# Mutating a nanobody against a Pseudomonas DUF2314 protein

The target was a DUF2314 domain-containing protein from Pseudomonas.

Target sequence: MDGGKFDGYDLERFNALLAEELGLTADELQTWMQEERERVDENGQLIGHAVTFRPDMPFDLRARVRGMAGEYVAHTGIIPLDA

Starting nanobody (VHH), numbered sequentially rather than by an antibody scheme: QVQLQESGGGLVQAGGSLTLSCAVSGLTLSTYASGWFRQAPGKEREFVAAITISGAYTYYTDSVKGRFTISRDNAKNTVFLQMNSLKPEDTAVYYCAAIRRYGRDELLRPEEYHYWGQGTQVTVSS

The two are predicted to dock like this:
Amino acid sequence: MDGGKFDGYDLERFNALLAEELGLTADELQTWMQEERERVDENGQLIGHAVTFRPDMPFDLRARVRGMAGEYVAHTGIIPLDA
Amino acid sequence: QVQLQESGGGLVQAGGSLTLSCAVSGLTLSTYASGWFRQAPGKEREFVAAITISGAYTYYTDSVKGRFTISRDNAKNTVFLQMNSLKPEDTAVYYCAAIRRYGRDELLRPEEYHYWGQGTQVTVSS
């Protein structure tokens, strides 16, 4: 038996895994993420994610984020969801 | 000028299948996420399916899981919705739409999509 609630569950699961990869709780990610984009290679294949945070994100919270690649942008690898 | 053009709708008996197509011009579909929405008479437009920019993630409303499949052909700049095991409850106007933003919750929300097709009618008779 799988979860049976793939669409709603998959979105929450994706966000939970993304938050974990960034070193944030799911609630912190939900509050402070402005945008998430897929990072792709030259052939359009997924290589990871880029998360842009709200500009008013507190500095002490932003300082805890893993993968920062710009002042308000963090990068992750691929977030593995089944199929 | 961006245009999304749905096709493939029509009348089908319950248990049947249809494939909807959404041909896109004026933007490069490979840089957008895409969704299908539907609206039955007297109801609000509801989420059906979405596919992310890379195509690596797909999402479906619960009532169509296992019956509908969203896919995309970037070379043809076209999004598809394969609809199998159709039910009278699937009767609606189906719309394709495109969005740039990546918040996963935004994929489900029609108000967040920037570009829309004109819709194609799907009617499932009992």

All structures and binding outcomes here were predicted by computer, and none was measured.

## Binder positions 102 and 57, around the target's Glu36 and Glu38

Following Y102F, the nanobody was predicted to bind about as tightly as the template, meaning the best design so far, which here was the starting sequence. Tyr102 in CDR3 had made a main-chain hydrogen bond to the backbone of the target's Glu36, whereas Phe102 only grazed target residues Glu35 and Glu36. The original contact did not involve the hydroxyl, which may be why removing it mattered little. The template kept Tyr102.

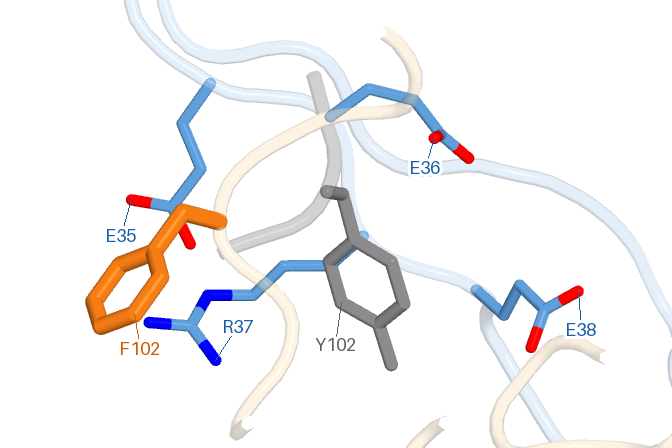
Y102F beside the target's Glu35, Glu36 and Glu38, with the old side chain in gray, the new one in orange and target residues in blue. In every panel, a dashed line is a polar contact in that particular model; the discussion ignores those that don't recur across predictions.

In the Y57K variant, the modelled interaction with the target was greatly weakened. Tyr57 in CDR2 had rested against the target's Phe14, Glu38, Leu46, His49 and Leu81, and had hydrogen-bonded to His49 and the backbone of Ile79. With lysine, the nanobody could not be placed reliably, so there were no new contacts to inspect. A flexible, charged chain was probably a poor substitute for a ring in this largely hydrophobic pocket, and the mutation was dropped.

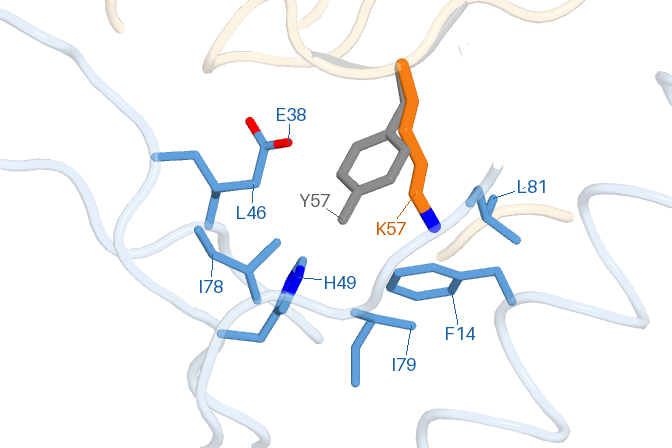
Y57K laid onto the template's pose, with the target's Phe14, Leu46, His49 and Leu81.

It seemed from the prediction that the Y57F variant bound far less strongly than the template, and it too gave no trustworthy binding geometry. Phenylalanine keeps the ring and lacks only the hydroxyl, making this a much cleaner comparison than lysine. The likely lesson was that aromatic packing alone did not suffice, and that the hydrogen bonds to the target's His49 and Ile79 mattered a great deal.

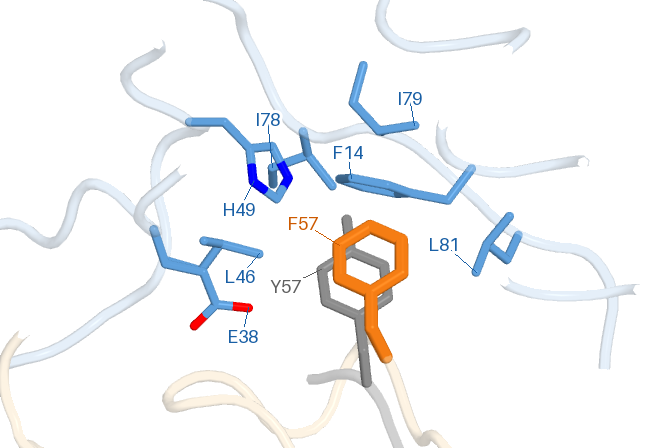
Y57F among the target's Phe14, Leu46, His49 and Ile79.

The computed outcome of Y57R for engagement of the target was a large loss. Arginine has a flat guanidinium group that can stack and donate hydrogen bonds, but it is also charged, longer and more flexible than tyrosine. No dependable complex emerged, so presumably it could not reproduce tyrosine's fit among the target's Phe14, Leu46 and His49. Tyr57 stayed.

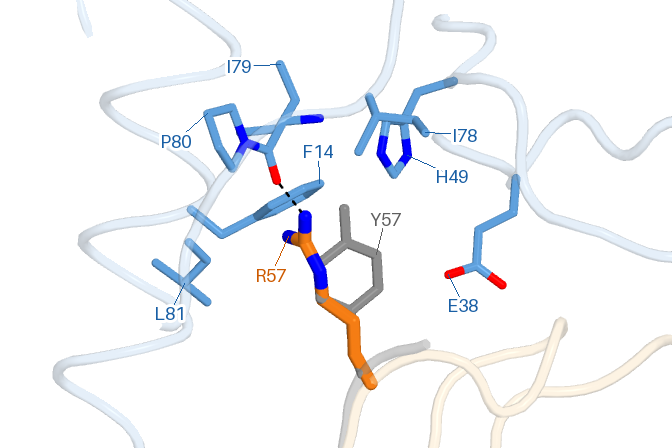
Y57R with the target's Phe14, Glu38, His49 and Leu81.

With Y102E, the binder was expected to hold the target about as tightly as the template did. In place of tyrosine's backbone hydrogen bond to the target's Glu36, the new glutamate lay against the target's Glu38, bringing like charges together. That would normally be unfavorable, and the contacts did not explain why it cost nothing overall. Taken with Y102F, it suggested that this position tolerated quite different side chains. The template was unchanged.

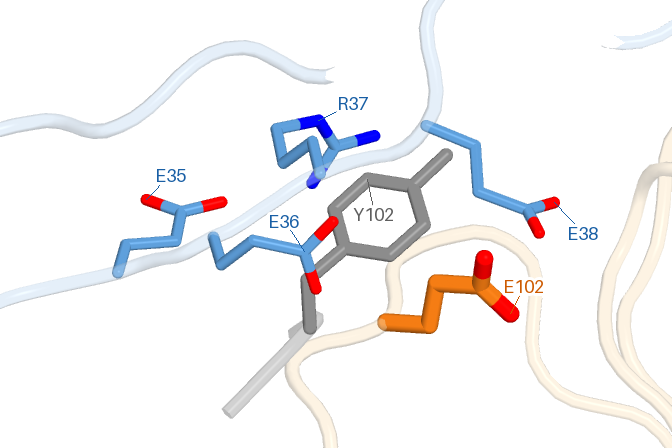
Y102E next to the target stretch from Glu35 to Glu38.

## Binder position 59 and the helix at the target's Asp10 and Leu11

In the Y59D variant, the predicted interaction was weakened. Tyr59 in CDR2 had leaned on Asp10 and Leu11 in a target helix, while the aspartate variant had no well-defined placement. Aspartate removes most of the packing surface and would put a negative charge near the target's Asp10. Either effect could have contributed.

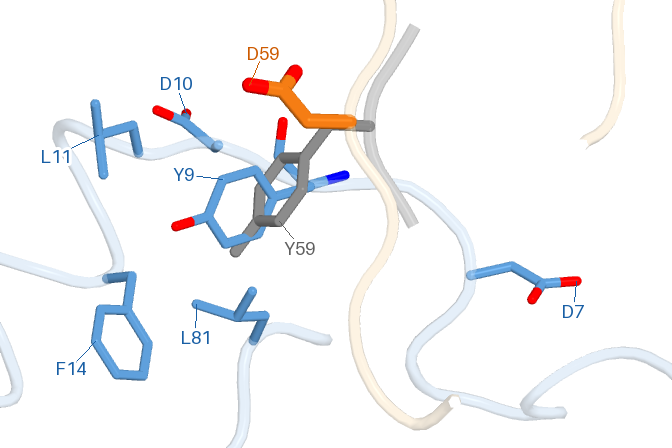
Y59D with the target's Asp7, Asp10, Leu11 and Leu81.

The Y59R variant appeared, as modelled, to bind less strongly than the template. A positive charge might look well suited to the target's nearby Asp7 and Asp10, yet this complex was also too uncertain to interpret. Since both charges did worse than tyrosine, the simplest inference was that the patch favored a neutral ring lying against the helix. Neither mutation was kept.

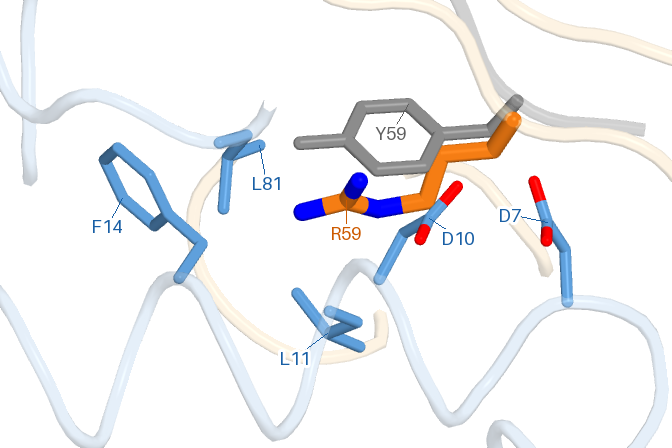
Y59R with the target's Asp7, Asp10, Leu11 and Phe14.

## CDR3 from position 104 to position 109

The predicted outcome of R104K for target engagement was a large improvement. Arg104 had lain against the target's Leu11 and Phe14 and formed a salt bridge with its Glu36. Lys104 had different partners altogether. Its backbone hydrogen-bonded to the target's Asn15, while its side chain packed against the target's Gln30 and Met33 and hydrogen-bonded to their backbones.

Both residues are positive, so the gain probably came from geometry. Lysine's compact ammonium group can sit between backbone carbonyls where a broad guanidinium may fit less well. Even a conservative swap can therefore rearrange a residue's contacts. The R104K variant became the template.

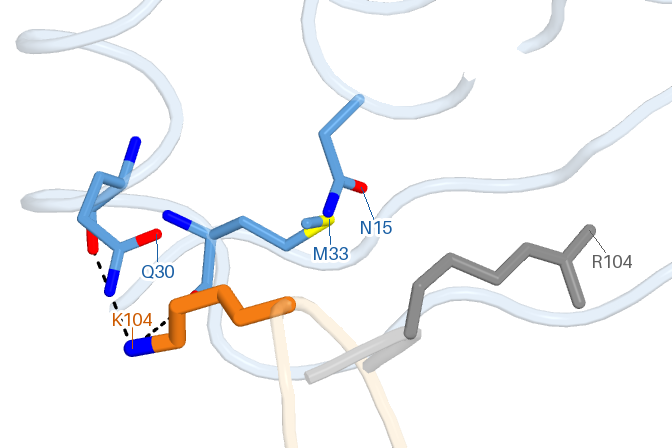
R104K with the target's Asn15, Gln30 and Met33, the earlier binder laid onto the variant's pose.

Following R109Y, the binder was predicted to bind less tightly than the new template. Neither arginine nor tyrosine at this CDR3 position kept up any contact with the target, so the contacts offered no explanation. An effect on the loop's shape or the binder's overall charge was possible, and Arg109 was retained.

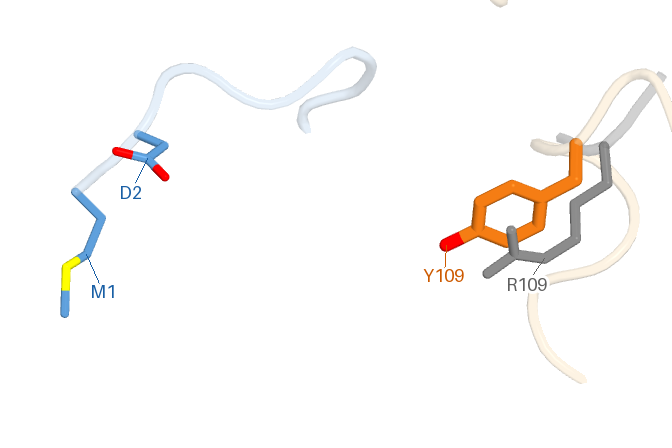
R109Y with the target's Met1 and Asp2.

In the E106Q variant, the computed interaction was weakened. Position 106 had no lasting contact with the target before or after, but the binder's Lys104 lost its hydrogen bonds to the backbones of target residues Gln30 and Met33. The binder's Ser54 also shifted its packing from the target's Glu38 to Leu46. The charge of Glu106 may have helped hold CDR3 in a shape that presented Lys104 to its partners. The mutation was discarded.

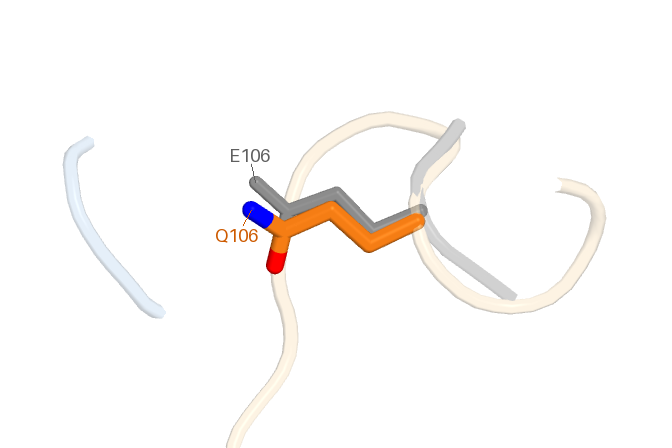
E106Q on the binder, with no target residue near enough to be drawn.

## CDR2 positions 52 to 56, facing the target's Glu38 and Leu46

The A56H variant seemed in the prediction to bind about as strongly as the template. Histidine sat against the target's Leu46, as alanine had, and the binder's Ser54 picked up contact with the same leucine. There was apparently room for the larger side chain, but its polar ring found no hydrogen-bonding partner on the target. The template kept Ala56.

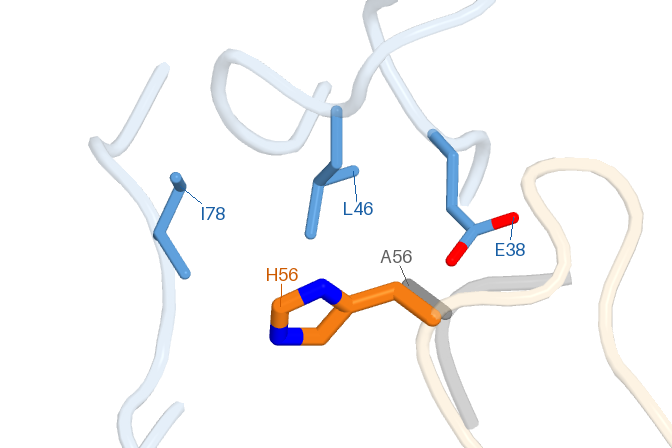
A56H beside the target's Glu38, Leu46 and Ile78.

The modelled effect of I53P on engagement of the target was an improvement. Ile53 had hydrogen-bonded through its backbone to the target's Glu38, whereas proline, which has no amide hydrogen to donate, only brushed that residue. Packing was also lost between the binder's Ser54 and the target's Glu38, and between the binder's Arg101 and the target's Glu35.

These losses did not account for the gain. One plausible reading was that proline, by restricting the backbone, held CDR2 in a shape suited to binding. I53P joined R104K in the template.

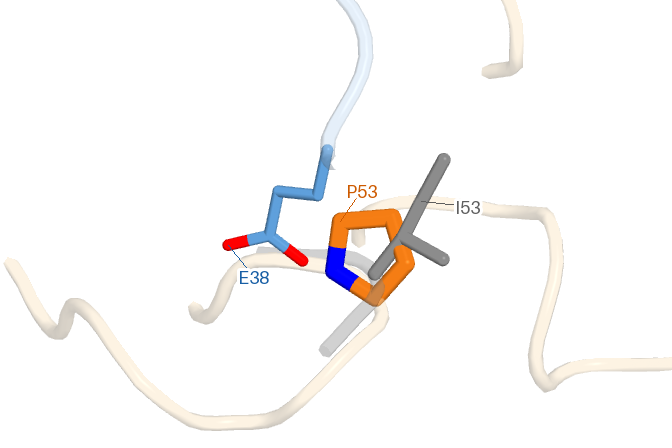
I53P next to the target's Glu38.

After S54Y, the binder was expected to bind much less tightly than this template. Ser54 had hydrogen-bonded to the target's Glu38 through both its backbone and its hydroxyl. Tyrosine kept the backbone bond and lay against the target's Glu38 and Val40, but gave up the side-chain bond.

New backbone hydrogen bonds ran from the binder's Thr31 and Ala56 to the target's Arg37 and Glu38, respectively, while the binder's Lys104 lost its bonds to the target's Gln30 and Met33. The bulky ring may have shifted the nanobody, trading valuable contacts for lesser ones. Ser54 stayed.

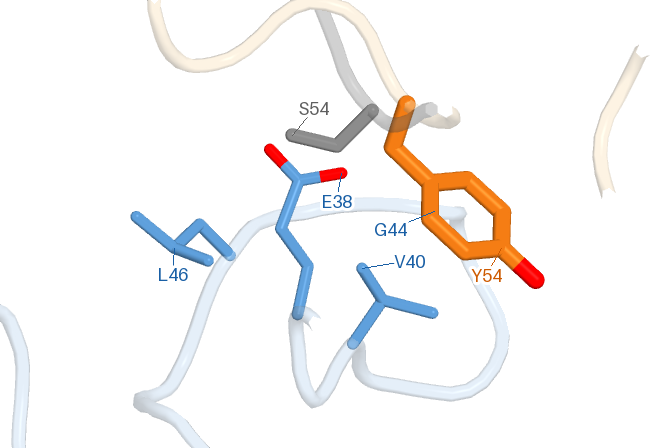
S54Y with the target's Glu38, Val40, Gly44 and Leu46.

In the T52R variant, the interaction was predicted to weaken. Thr52 had hydrogen-bonded to the target's Glu38, whereas arginine reached the target's Phe14 and formed a salt bridge with its Glu36. Elsewhere, the binder's Phe47 and Pro53 gained packing against the target's Phe6 and Glu38, respectively, and the binder's Thr61 bonded to the backbone of the target's Lys5.

In exchange, the binder's Ala56 left the target's Leu46, and the backbone bonds from binder residues Tyr102 and Lys104 to target residues Glu36 and Asn15 disappeared. The new salt bridge apparently did not repay the disturbance of fitting in a long side chain, and Thr52 was kept.

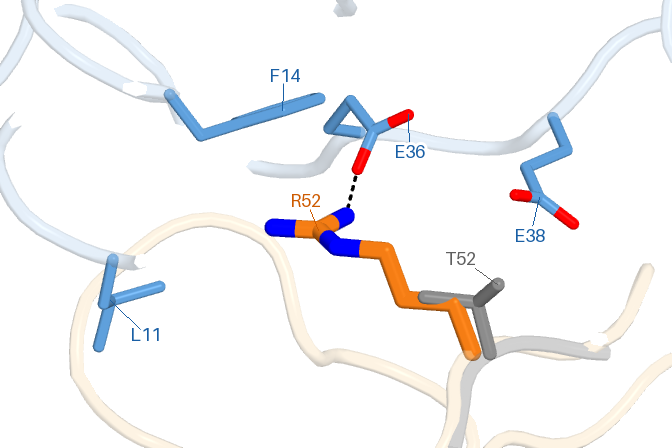
T52R with the target's Leu11, Phe14, Glu36 and Glu38.

## Binder positions 57 and 59, beside the target's Leu81

The Y57W variant appeared by computation to bind far less strongly than the template. In this background Tyr57 still nestled among the target's Phe14, Leu46, His49 and Leu81 and bonded to His49 and the Ile79 backbone. Tryptophan yielded no credible docked arrangement. Although aromatic and able to donate a hydrogen bond, it is wider and carries its donor in a different place, so it probably could not match tyrosine's geometry.

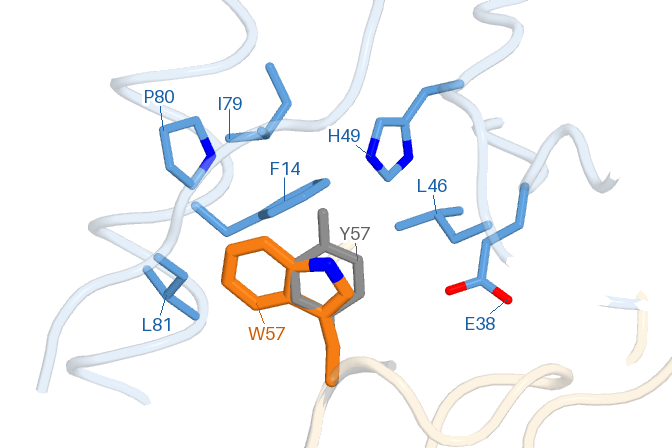
Y57W laid onto the template's pose, with the target's Phe14, His49, Ile79 and Leu81.

The predicted result of Y59R, now made alongside I53P and R104K, was a large loss of engagement. Tyr59 had been in contact with the target's Asp10, Leu11 and Leu81, whereas arginine merely skimmed its Phe6, Asp7 and Leu11. In CDR3, Arg101 lost its salt bridge to the target's Glu35, and Lys104 lost its bonds to the target's Asn15 and Gln30. This suggested that the ring at position 59 helped seat the whole nanobody, so that replacing it was felt in another loop. The template again stood.

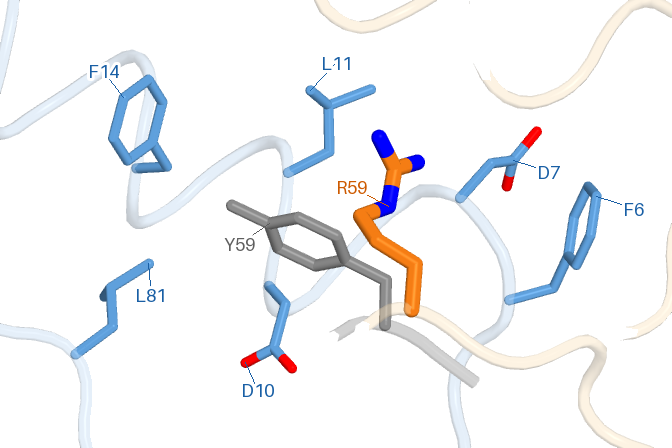
Y59R with the target's Phe6, Asp7, Asp10, Leu11 and Leu81.

## Binder positions 105 and 57, near the target's Leu11 and Phe14

Following D105N, the binder was predicted to bind about as tightly as the template. Asp105 in CDR3 had made only glancing contact with the target's Leu11, and asparagine made equally light contact with its Leu11 and Asn15. The aspartate had no salt bridge with the target to lose, which may explain why its charge was dispensable.

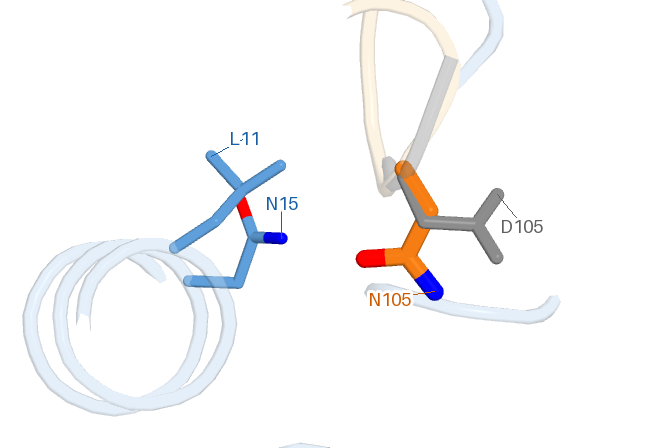
D105N beside the target's Leu11 and Asn15.

In the D105L variant, the modelled interaction was preserved at about the template's level. Leucine settled against the target's Leu11, which aspartate had hardly reached, but this hydrophobic pairing brought no clear benefit. With acidic, neutral polar and nonpolar residues all faring alike, position 105 looked peripheral. The template kept Asp105.

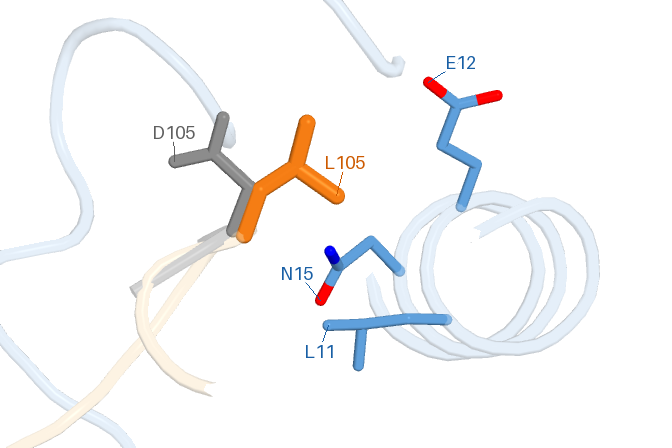
D105L with the target's Leu11, Glu12 and Asn15.

It seemed that Y57F, repeated on the template carrying I53P and R104K, bound far less strongly in the prediction. As before, no reliable placement was found once the hydroxyl was gone. The gains at positions 53 and 104 had apparently not relieved the dependence on tyrosine's hydrogen bonds to the target's His49 and Ile79, and the mutation was dropped.

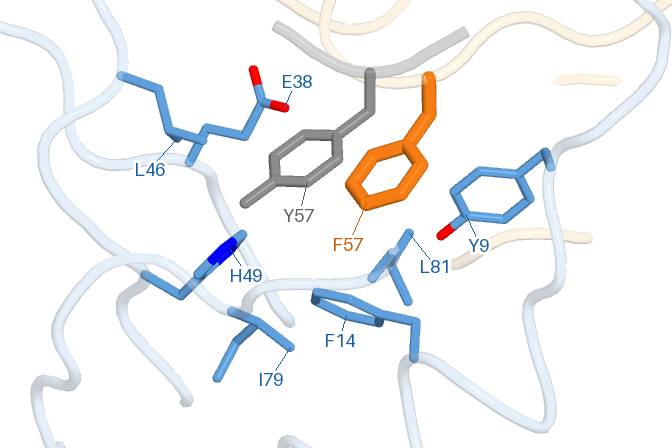
Y57F with the target's Phe14, Leu46, His49, Ile79 and Leu81.

## The interface as a whole

The best design overall was the starting nanobody with I53P and R104K. It was predicted to bind far better than the start, and its interface was modelled with confidence.

Final sequence: QVQLQESGGGLVQAGGSLTLSCAVSGLTLSTYASGWFRQAPGKEREFVAAITPSGAYTYYTDSVKGRFTISRDNAKNTVFLQMNSLKPEDTAVYYCAAIRRYGKDELLRPEEYHYWGQGTQVTVSS

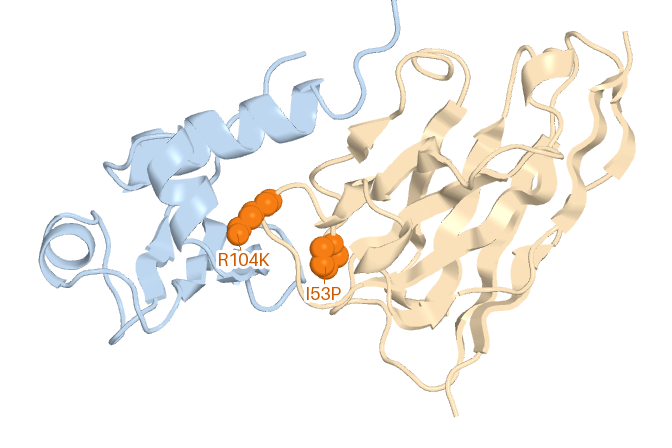
The whole final complex, with the target in pale blue, the binder in pale orange and the side chains of the binder's Pro53 and Lys104 as orange spheres.

In CDR2, the predictions favored tyrosine at position 57, with its ring among the target's Phe14, Leu46 and Leu81 and its hydroxyl bonded to the target's His49 and Ile79 backbone. Phenylalanine, tryptophan, lysine and arginine all fell far short. Tyrosine was also preferred to either charge at position 59, against the target's Asp10, Leu11 and Leu81. Around the target's Glu38, the favored arrangement was the binder's small hydroxyl-bearing Thr52 and Ser54, with proline between them.

In CDR3, the predictions favored lysine over arginine at position 104, reaching the backbones of the target's Gln30 and Met33. They also favored keeping the binder's Glu106 and Arg109, although neither had steady contact with the target. Binder positions 56, 102 and 105 accepted the substitutions tried without clear gain or loss.

Other contacts in the final model were never tested by mutation. The binder's Arg101 paired with the target's Glu35, the binder's Leu108 met the target's Leu11, and framework residues Thr61 and Asp62 engaged the target loop from Lys5 to Asp7.

The changes the predictions disfavored were replacing Tyr57 or Tyr59, putting a bulky side chain at position 52 or 54, and making mutations that cost Lys104 its hydrogen bonds, even when new contacts appeared elsewhere.